User: I want to learn what improves a nanobody, 115 residues long, against a tautomerase family protein from Actinomycetes. The two chains are these.
Target: MPIYTCTTTAQGTLRAGAKGDLAAEITRLHAEIKHVPPAYVNVVFSELPQDSVYVGGAPGSPLLIGGWAHRGHPQ
Starting nanobody: QVQLQESGGGLVQAGGSLRLSCAASGSISDAKYLTWYRQAPGKQREWVATMMFRRFKIYASSVEGRFTLSRDNAKNTVYLQMNSLKPEDTAVYYCNLYINSRNYWGQGTQVTVSS

Here is the predicted structure of the unmutated complex.
């Protein structure tokens, strides 16, 4: 059962509805590529404090998309 | 190994427009993510916008409706059209490509928006 995580900082980086759109796109792509029902795909959004996220070794405010048990790379 | 070269930055008055380009030395057709980041002096590097694969585009709320991503695969180039610019958009803008499990970064291009 695949689980994708989408991580931002707690600054409201994604607008209402944008999370739904991203989750739908991730679900569609995974189901298409892996040939599985969309119902098997889980997407979780996490908003973290700014002091908990680093980009290139320095504090940053990324959008990170990763898969559970996979090394989905941060942008 | 892919090299990225950003261009199109400069000085513009508030309300103006700029188009940033990020030219890649190789094919961008297989890039999983095409992303712009920005960093103002004394601030954290922040995500601006991402194109997933070939078509899905998502924007930070601070730029949504003003900035538009596009790409030209024949020229191996990603664009960021920036309209209705504000002084708060002043930053160095960085292009990032995620291809074959590797991240590639450009050198950055300065955007300065004066009031």
How does the starting design sit?

Advisor: In the model, CDR2 lies along a target helix. Binder Met52 touches target Leu22, Phe53 meets Leu29, Phe56 covers Asp21, Leu22 and Glu25, and Ile58 reaches Leu14, Ala18 and Leu22. From CDR1, Tyr33 rests on target Ile65, in a strand. The framework helps too: Trp47 sits against target Leu14, Pro62 and Leu63, Arg45 and Trp47 pair backbone to backbone with target Ser61, and Glu64 forms a salt bridge with target Arg15. CDR3 makes no lasting contact. All of this is computed: a structure prediction model's score for the interface, not a laboratory assay, settles each outcome.

User: Round 1 is Asn96Lys + Ser101Ala, both in CDR3. What happens?

Advisor: Predicted affinity decreases sharply, so the parent sequence stays. Neither original side chain holds the target, and the model gives no trustworthy placement for the variant. The contacts therefore don't explain the drop, and nothing separates the two replacements.

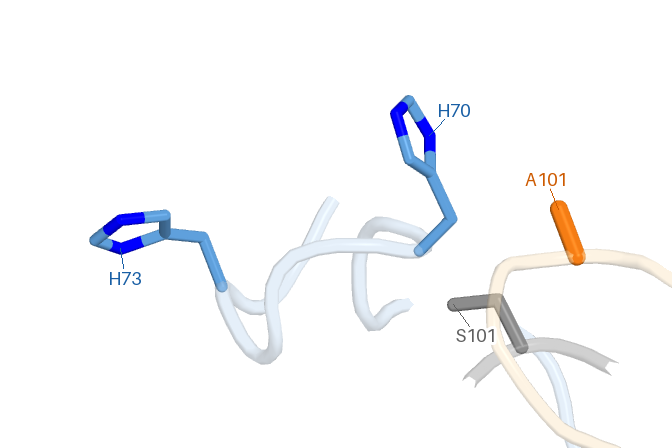
Ser101Ala near target His70 and His73, with the old side chain gray, the new one orange and the target blue. In every panel, a dashed line is a polar contact in that particular model; the text follows the consensus of the predictions, so the two can differ.

User: Round 2 joins Phe56Asn in CDR2 to Tyr98Arg in CDR3. Phe56 covers the target helix, while Tyr98 touches nothing steadily. And the result?

Advisor: A sharp decrease in predicted affinity; neither replacement is kept. The binding arrangement becomes unreliable in the model. Asparagine is smaller and more polar than phenylalanine, so it probably covers target Leu22 poorly, but Tyr98Arg could share the blame.

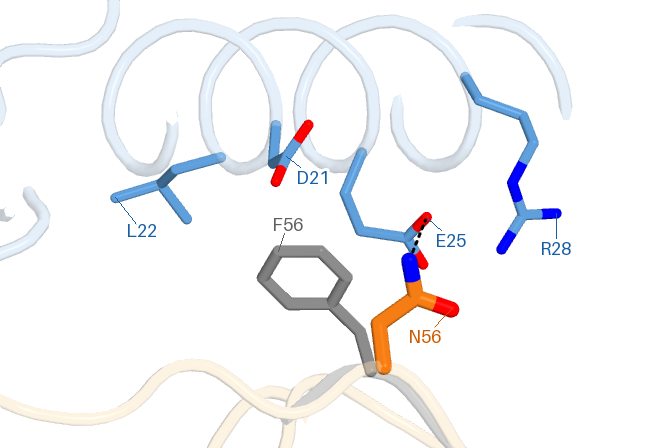
Phe56Asn beside target Asp21, Leu22, Glu25 and Arg28.

User: Round 3 changes CDR2 at three places and CDR3 at one: Phe56Glu + Ile58Val + Tyr59Glu + Tyr98Asn. Tyr59 only grazes target Leu14. How does it fare?

Advisor: Predicted affinity again decreases sharply, and the parent sequence is unchanged. No dependable arrangement emerges. One likely problem is charge: Glu56 would replace an aromatic ring next to target Asp21 and Glu25, both acidic. With four replacements together, that remains an inference.

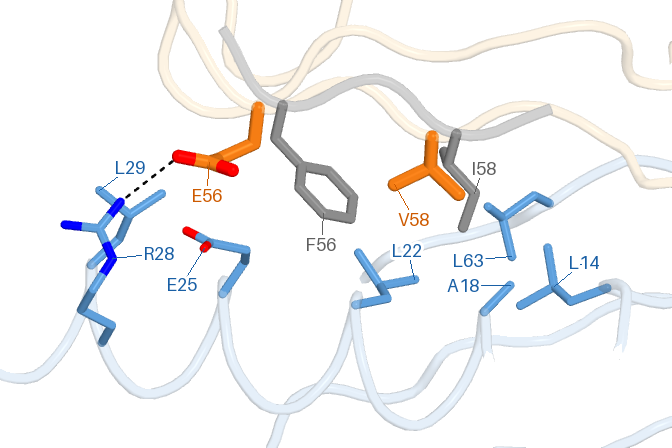
Phe56Glu and Ile58Val near target Leu14, Ala18, Leu22, Glu25, Arg28, Leu29 and Leu63.

User: Round 4 stays in CDR3, with Tyr98Ala + Ser101Asn. Does losing an aromatic ring there matter?

Advisor: Hardly: predicted affinity is about level, and the parent sequence stays. Positions 98 and 101 lack steady target contacts both before and after. Elsewhere, binder Phe53 picks up target Trp68, without a visible benefit.

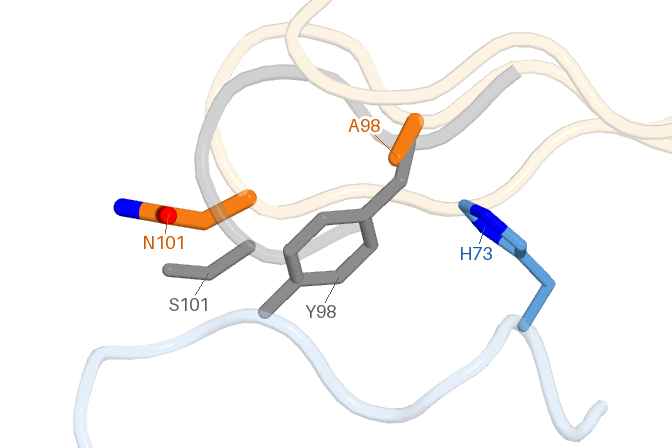
Ser101Asn and Tyr98Ala near target His73.

User: Round 5 is Tyr33Arg + Tyr59Phe. Tyr33, in CDR1, rests on target Ile65; Tyr59, in CDR2, brushes Leu14. What follows?

Advisor: Predicted affinity decreases sharply, and both replacements are dropped. The model can't place this variant reliably, so there are no new contacts to compare. The cause stays open.

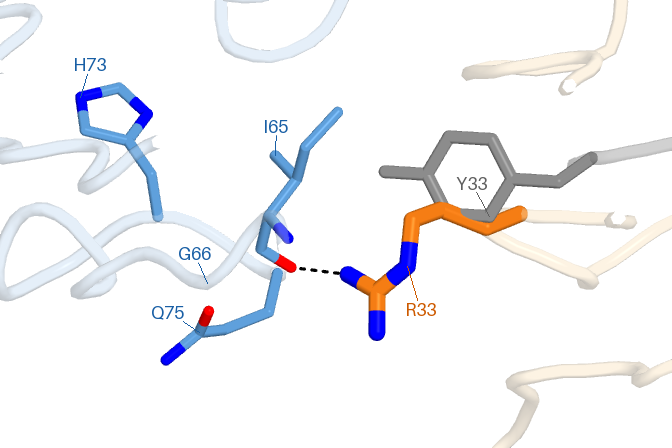
Tyr33Arg near target Ile65, Gly66, His73 and Gln75.

User: Round 6 puts the opposite charge at that CDR1 position: Tyr33Asp + Tyr98Val. Is the outcome different?

Advisor: Yes, predicted affinity barely moves, though the parent sequence still stands. Asp33 loses the contact with target Ile65, and Val98 touches nothing steadily. Meanwhile binder Trp47 gains a side-chain hydrogen bond to the backbone of target Gly12, and Met52 reaches Ile65. Those gains may offset the loss.

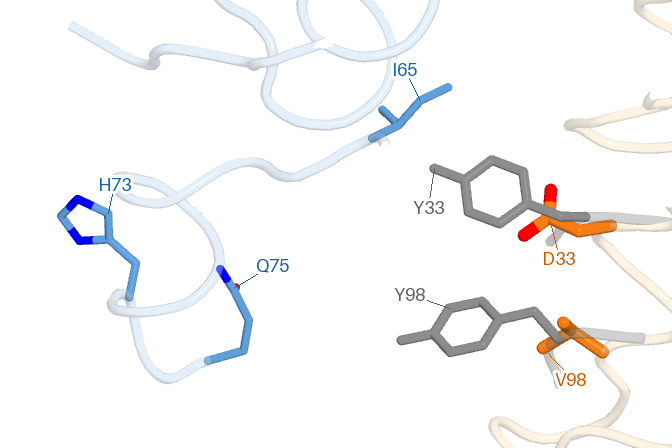
Tyr33Asp and Tyr98Val near target Ile65, His73 and Gln75.

User: Round 7 is a single replacement in CDR2, Met52Phe, swapping a flexible side chain on target Leu22 for an aromatic one. Better or worse?

Advisor: Worse: predicted affinity decreases, and Met52 remains. Phe52 keeps target Leu22 and adds Ile65, so the contacts alone would not foretell this.

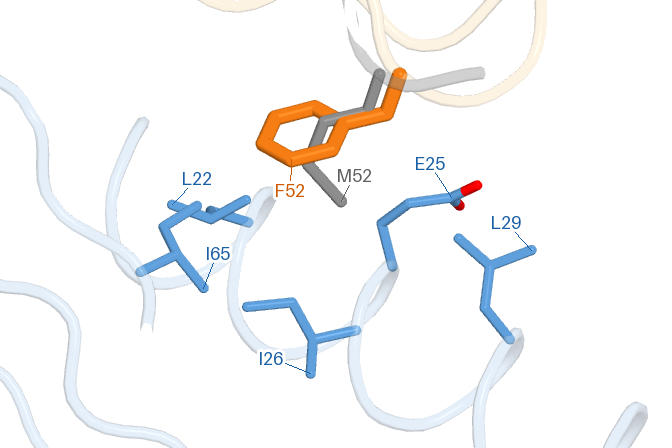
Met52Phe near target Leu22, Glu25, Ile26, Leu29 and Ile65.

User: Round 8 tries Met52Leu, still greasy but branched and not aromatic. Where does that land?

Advisor: Predicted affinity decreases here as well, leaving the parent sequence as it was. Leu52 touches target Ile65 but gives up Leu22 on the helix. That lost helix contact may be the cost.

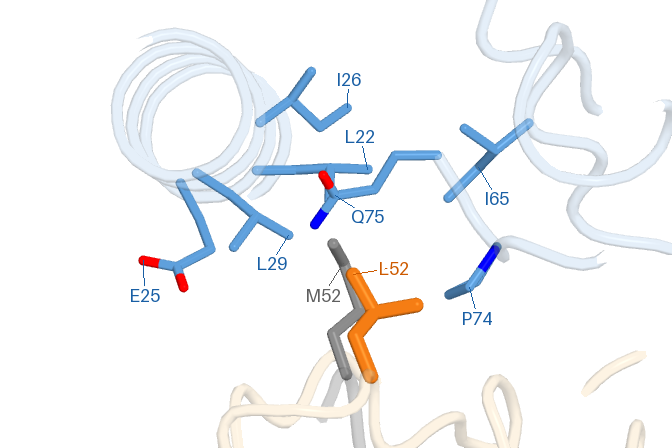
Met52Leu near target Leu22, Glu25, Ile26, Leu29, Ile65, Pro74 and Gln75.

User: Round 9 returns to phenylalanine in company: Thr50Val + Met52Phe + Phe53Gly in CDR2, and Tyr98Ser in CDR3. Thr50 has no steady contact; Phe53 covers target Leu29. What now?

Advisor: Predicted affinity increases, and all four replacements carry forward. Phe52 now spans target Leu22, Glu25, Ile26, Leu29 and Ile65, while Val50 meets Leu63. Gly53 only skims Leu29, and Ser98 stays clear. Tyr33 also gains a side-chain hydrogen bond to the backbone of target Ile65. Since Met52Phe alone falls short, its companions matter; perhaps the small Gly53 makes room for Phe52, but no round isolates that.

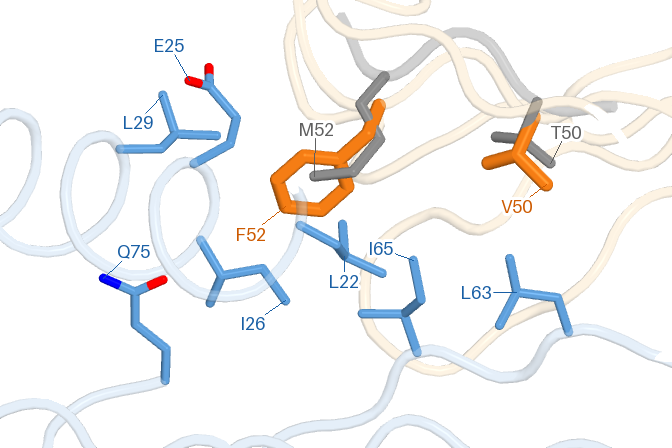
Met52Phe and Thr50Val near target Leu22, Glu25, Ile26, Leu29, Leu63, Ile65 and Gln75.

User: Round 10 is Tyr33Trp on this new parent sequence, a larger ring in CDR1. Does size help?

Advisor: No, predicted affinity decreases and Tyr33 stays. Trp33 still lies on target Ile65 but lacks the hydrogen bond to its backbone, which probably matters here. A new hydrogen bond from binder Glu46 to target Gln11 doesn't make up for it.

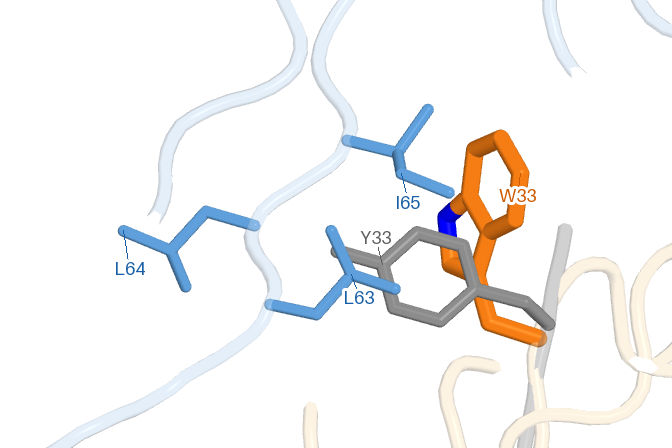
Tyr33Trp near target Leu63, Leu64 and Ile65.

User: Round 11 is Phe52Tyr, which adds a hydroxyl to the ring at the centre of CDR2's contact. And?

Advisor: Predicted affinity increases, so Tyr52 joins the parent sequence. Oddly, it touches less: target Ile26, Leu29 and Ile65 remain, while Leu22 and Glu25 drop away. The contacts don't account for the gain, though the aromatic ring is kept.

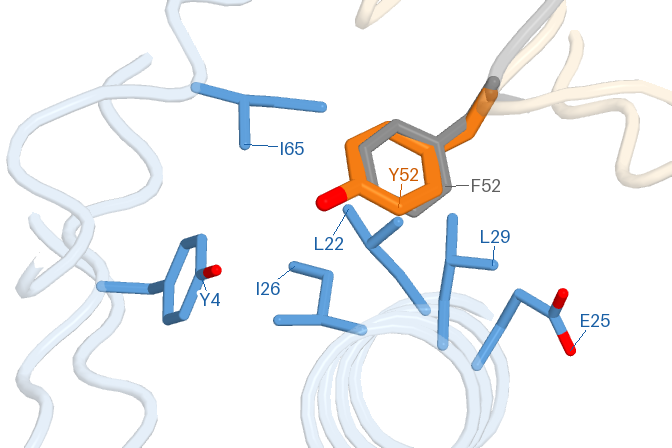
Phe52Tyr near target Tyr4, Leu22, Glu25, Ile26, Leu29 and Ile65.

User: Round 12 is Lys32Leu + Tyr33Phe in CDR1 with Asn100Ser + Ser101Trp in CDR3. Lys32 grazes target Tyr4, Ile65 and Gly67; positions 100 and 101 graze Gln75. What does this do?

Advisor: It causes a sharp decrease in predicted affinity, and none of it is kept. Phe33 touches target Leu22, Ile26 and Ile65 but loses the hydrogen bond to Ile65's backbone, as an added ring without a hydroxyl must. Ser100 and Trp101 gain Pro74, yet Tyr52 lets go of Ile65. Which replacement does the damage is unresolved.

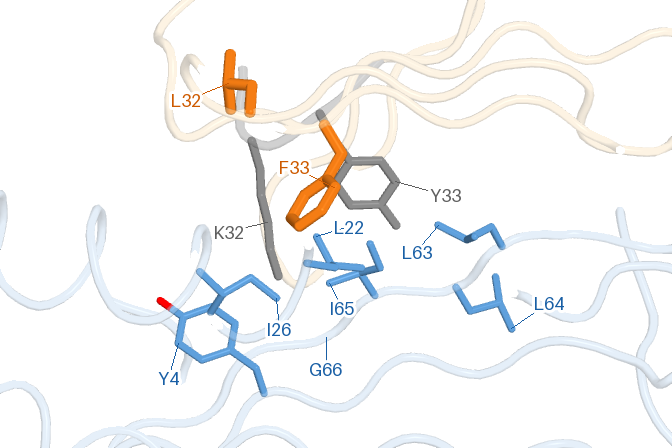
Tyr33Phe and Lys32Leu near target Tyr4, Leu22, Ile26, Leu63, Leu64, Ile65 and Gly66.

User: Round 13 reverses one CDR2 position and empties another: Tyr52Phe + Ile58Gly. Ile58 now touches target Leu22. Gain or loss?

Advisor: A gain: predicted affinity increases, and both replacements are carried forward. Phe52 recovers target Leu22 and Glu25, while Gly58 merely skims Leu14. The backbones of Arg54 and Arg55 now hydrogen-bond to target Glu25, and Tyr37's side chain does so to the backbone of Leu63. Less bulk at 58 may let CDR2 settle closer, but the pair can't be split.

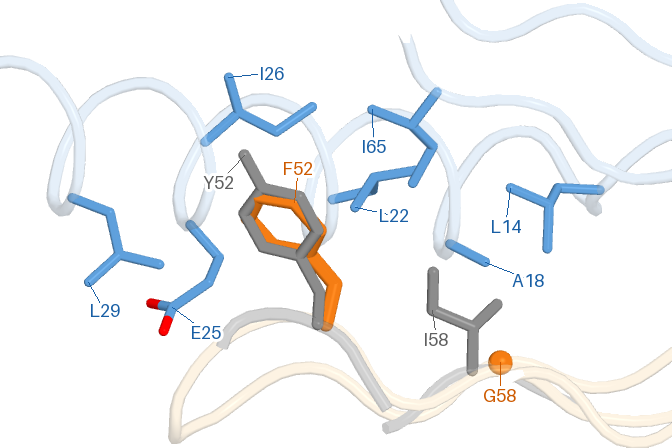
Tyr52Phe and Ile58Gly near target Leu14, Ala18, Leu22, Glu25, Ile26, Leu29 and Ile65.

User: Round 14 tests the ring directly with Phe52Gly. How much depends on it?

Advisor: A great deal: predicted affinity decreases sharply, and Phe52 stays. Gly52 just grazes target Glu25, giving up Leu22, Ile26, Leu29 and Ile65, and Tyr33's hydrogen bond disappears as well. Because this replacement stands alone, the loss traces to it, most likely through missing apolar cover.

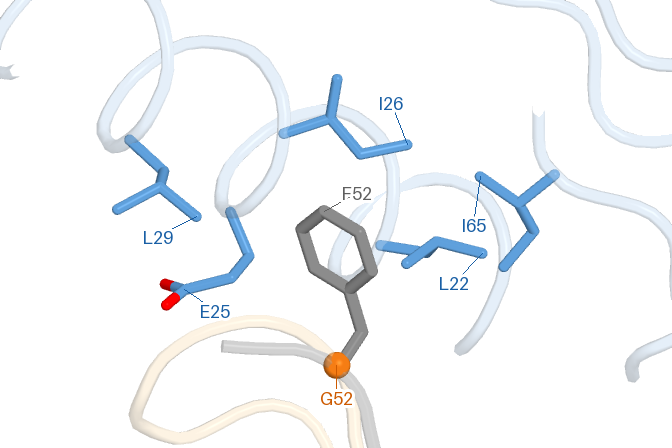
Phe52Gly near target Leu22, Glu25, Ile26, Leu29 and Ile65.

User: Round 15 is Lys32Tyr + Tyr33Thr in CDR1 and Gly58Arg + Tyr59Trp in CDR2. Could Arg58 exploit the acidic helix?

Advisor: It does form a salt bridge with target Asp21, yet predicted affinity decreases sharply and the parent sequence holds. The whole binder shifts. Thr33 only skims target Leu63 and Ile65, Tyr37 loses its hydrogen bond to Leu63's backbone, and Gln44 loses the one to Gln50. One new charge pair probably can't repay such losses, though the four replacements are not separated.

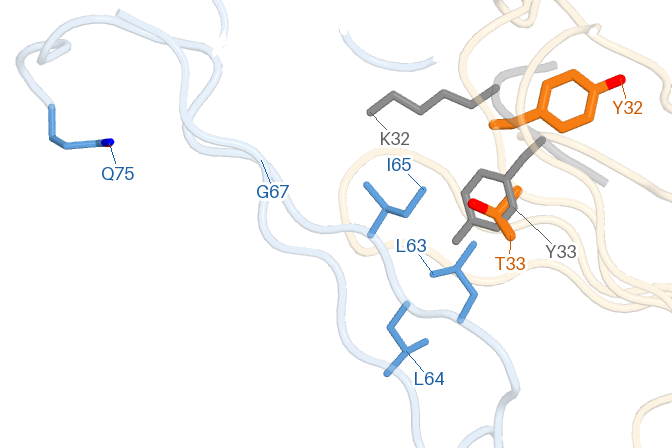
Tyr33Thr and Lys32Tyr near target Leu63, Leu64, Ile65, Gly67 and Gln75.

User: Round 16 is Arg54Tyr in CDR2. Arg54 lies near target Arg28, a like charge, while its backbone bonds to Glu25. Does removing the charge help?

Advisor: Not noticeably; predicted affinity holds about steady, and Arg54 is retained. Tyr54 keeps the backbone hydrogen bond to target Glu25 and adds contact with Leu29. That shared backbone bond may be why the swap is tolerated.

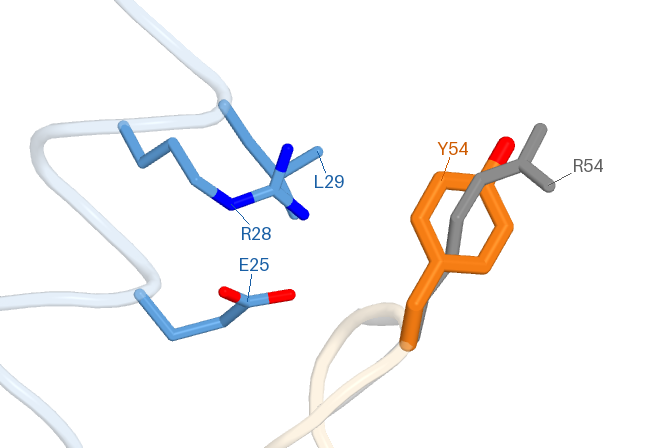
Arg54Tyr near target Glu25, Arg28 and Leu29.

User: Round 17 is Tyr33Phe + Gly53Arg + Phe56Met + Tyr59Leu, one in CDR1 and three in CDR2. What is the verdict?

Advisor: Predicted affinity decreases sharply, and the parent sequence is untouched. Arg53 gains salt bridges with target Glu25 and Glu32, but the binder shifts and the backbone bonds from Arg54 and Arg55 to Glu25 vanish. Met56 also loses Ala18 and Glu25. The new charge pairs seem not to cover these losses; no single culprit can be named.

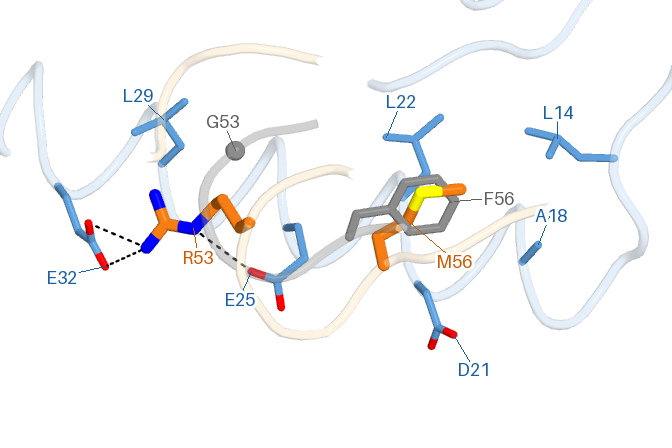
Phe56Met and Gly53Arg near target Leu14, Ala18, Asp21, Leu22, Glu25, Leu29 and Glu32.

User: Round 18 is Tyr33Leu + Phe52Lys + Arg54Asp + Phe56Trp, touching both aromatic anchors of CDR2. What comes of it?

Advisor: Another sharp decrease in predicted affinity, with nothing kept. The model finds no reliable arrangement. Lys52 would set a charge where Phe52 covers target Leu22, Ile26, Leu29 and Ile65, a likely burden, but the other three replacements may contribute.

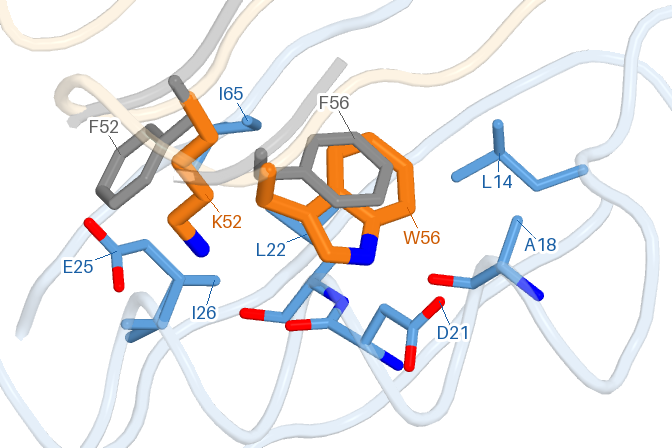
Phe56Trp and Phe52Lys, laid onto the earlier design's pose, near target Leu14, Ala18, Asp21, Leu22, Glu25, Ile26 and Ile65.

User: Round 19 is Tyr33Asn + Gly53Ser + Arg55Leu + Tyr59Asp. Arg55 touches target Glu25 and Arg28. How does this set do?

Advisor: Predicted affinity decreases, and the parent sequence stays. Ser53 gains a hydrogen bond to target Glu25, and Leu55 keeps its backbone bond there. Against that, Asn33 only grazes Ile65, without the hydrogen bond, and binder Glu64 loses its salt bridge with target Arg15. Asp59 now sits against Arg15 and may compete for it, though the set can't be untangled.

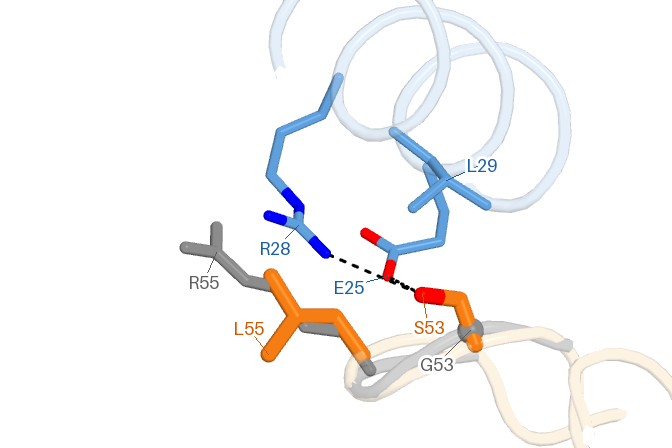
Arg55Leu and Gly53Ser near target Glu25, Arg28 and Leu29.

User: Which design stands at the end?

Advisor: The parent sequence from round 13, which carries Thr50Val, Met52Phe, Phe53Gly, Ile58Gly and Tyr98Ser relative to the start. Its predicted affinity is much higher than the starting design's.
Final nanobody: QVQLQESGGGLVQAGGSLRLSCAASGSISDAKYLTWYRQAPGKQREWVAVMFGRRFKGYASSVEGRFTLSRDNAKNTVYLQMNSLKPEDTAVYYCNLSINSRNYWGQGTQVTVSS

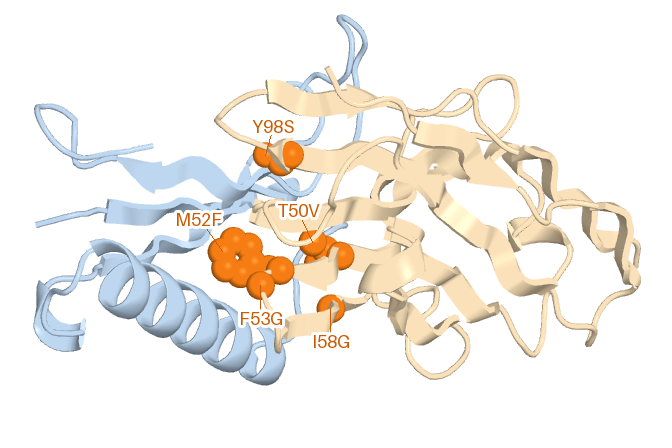
The whole final complex, target pale blue and binder pale orange, with the side chains that differ from the start as orange spheres.

User: So what does this target want from a binder?

Advisor: The predictions favor an aromatic side chain at 52, over the apolar patch formed by target Leu22, Ile26, Leu29 and Ile65. Phenylalanine and tyrosine both serve, but context counts: Met52Phe fails alone and succeeds in company. Glycine there is costly by itself.

Phenylalanine at 56 looks worth keeping, since every set replacing it, with Asn, Glu, Met or Trp, falls sharply, though never in isolation. Tyrosine suits 33 once its side chain bonds to the backbone of target Ile65: tryptophan alone is worse. Before that bond exists, aspartate is tolerated alongside Tyr98Val.

Small residues at 53 and 58 belong to the gains, but only as parts of sets, as does Val50 on target Leu63. Position 54 accepts arginine or tyrosine, both keeping the backbone bond to target Glu25. In the framework, it seems sensible to preserve Tyr37, Gln44, Arg45, Trp47 and Glu64, which hold the target's loops, although no round replaces them.

What to avoid is charge over the apolar patch, and trusting a new salt bridge to pay for a shifted binder. CDR3 tolerates some changes at 98 and 101, but the drop with Asn96Lys + Ser101Ala warns against treating it as free ground.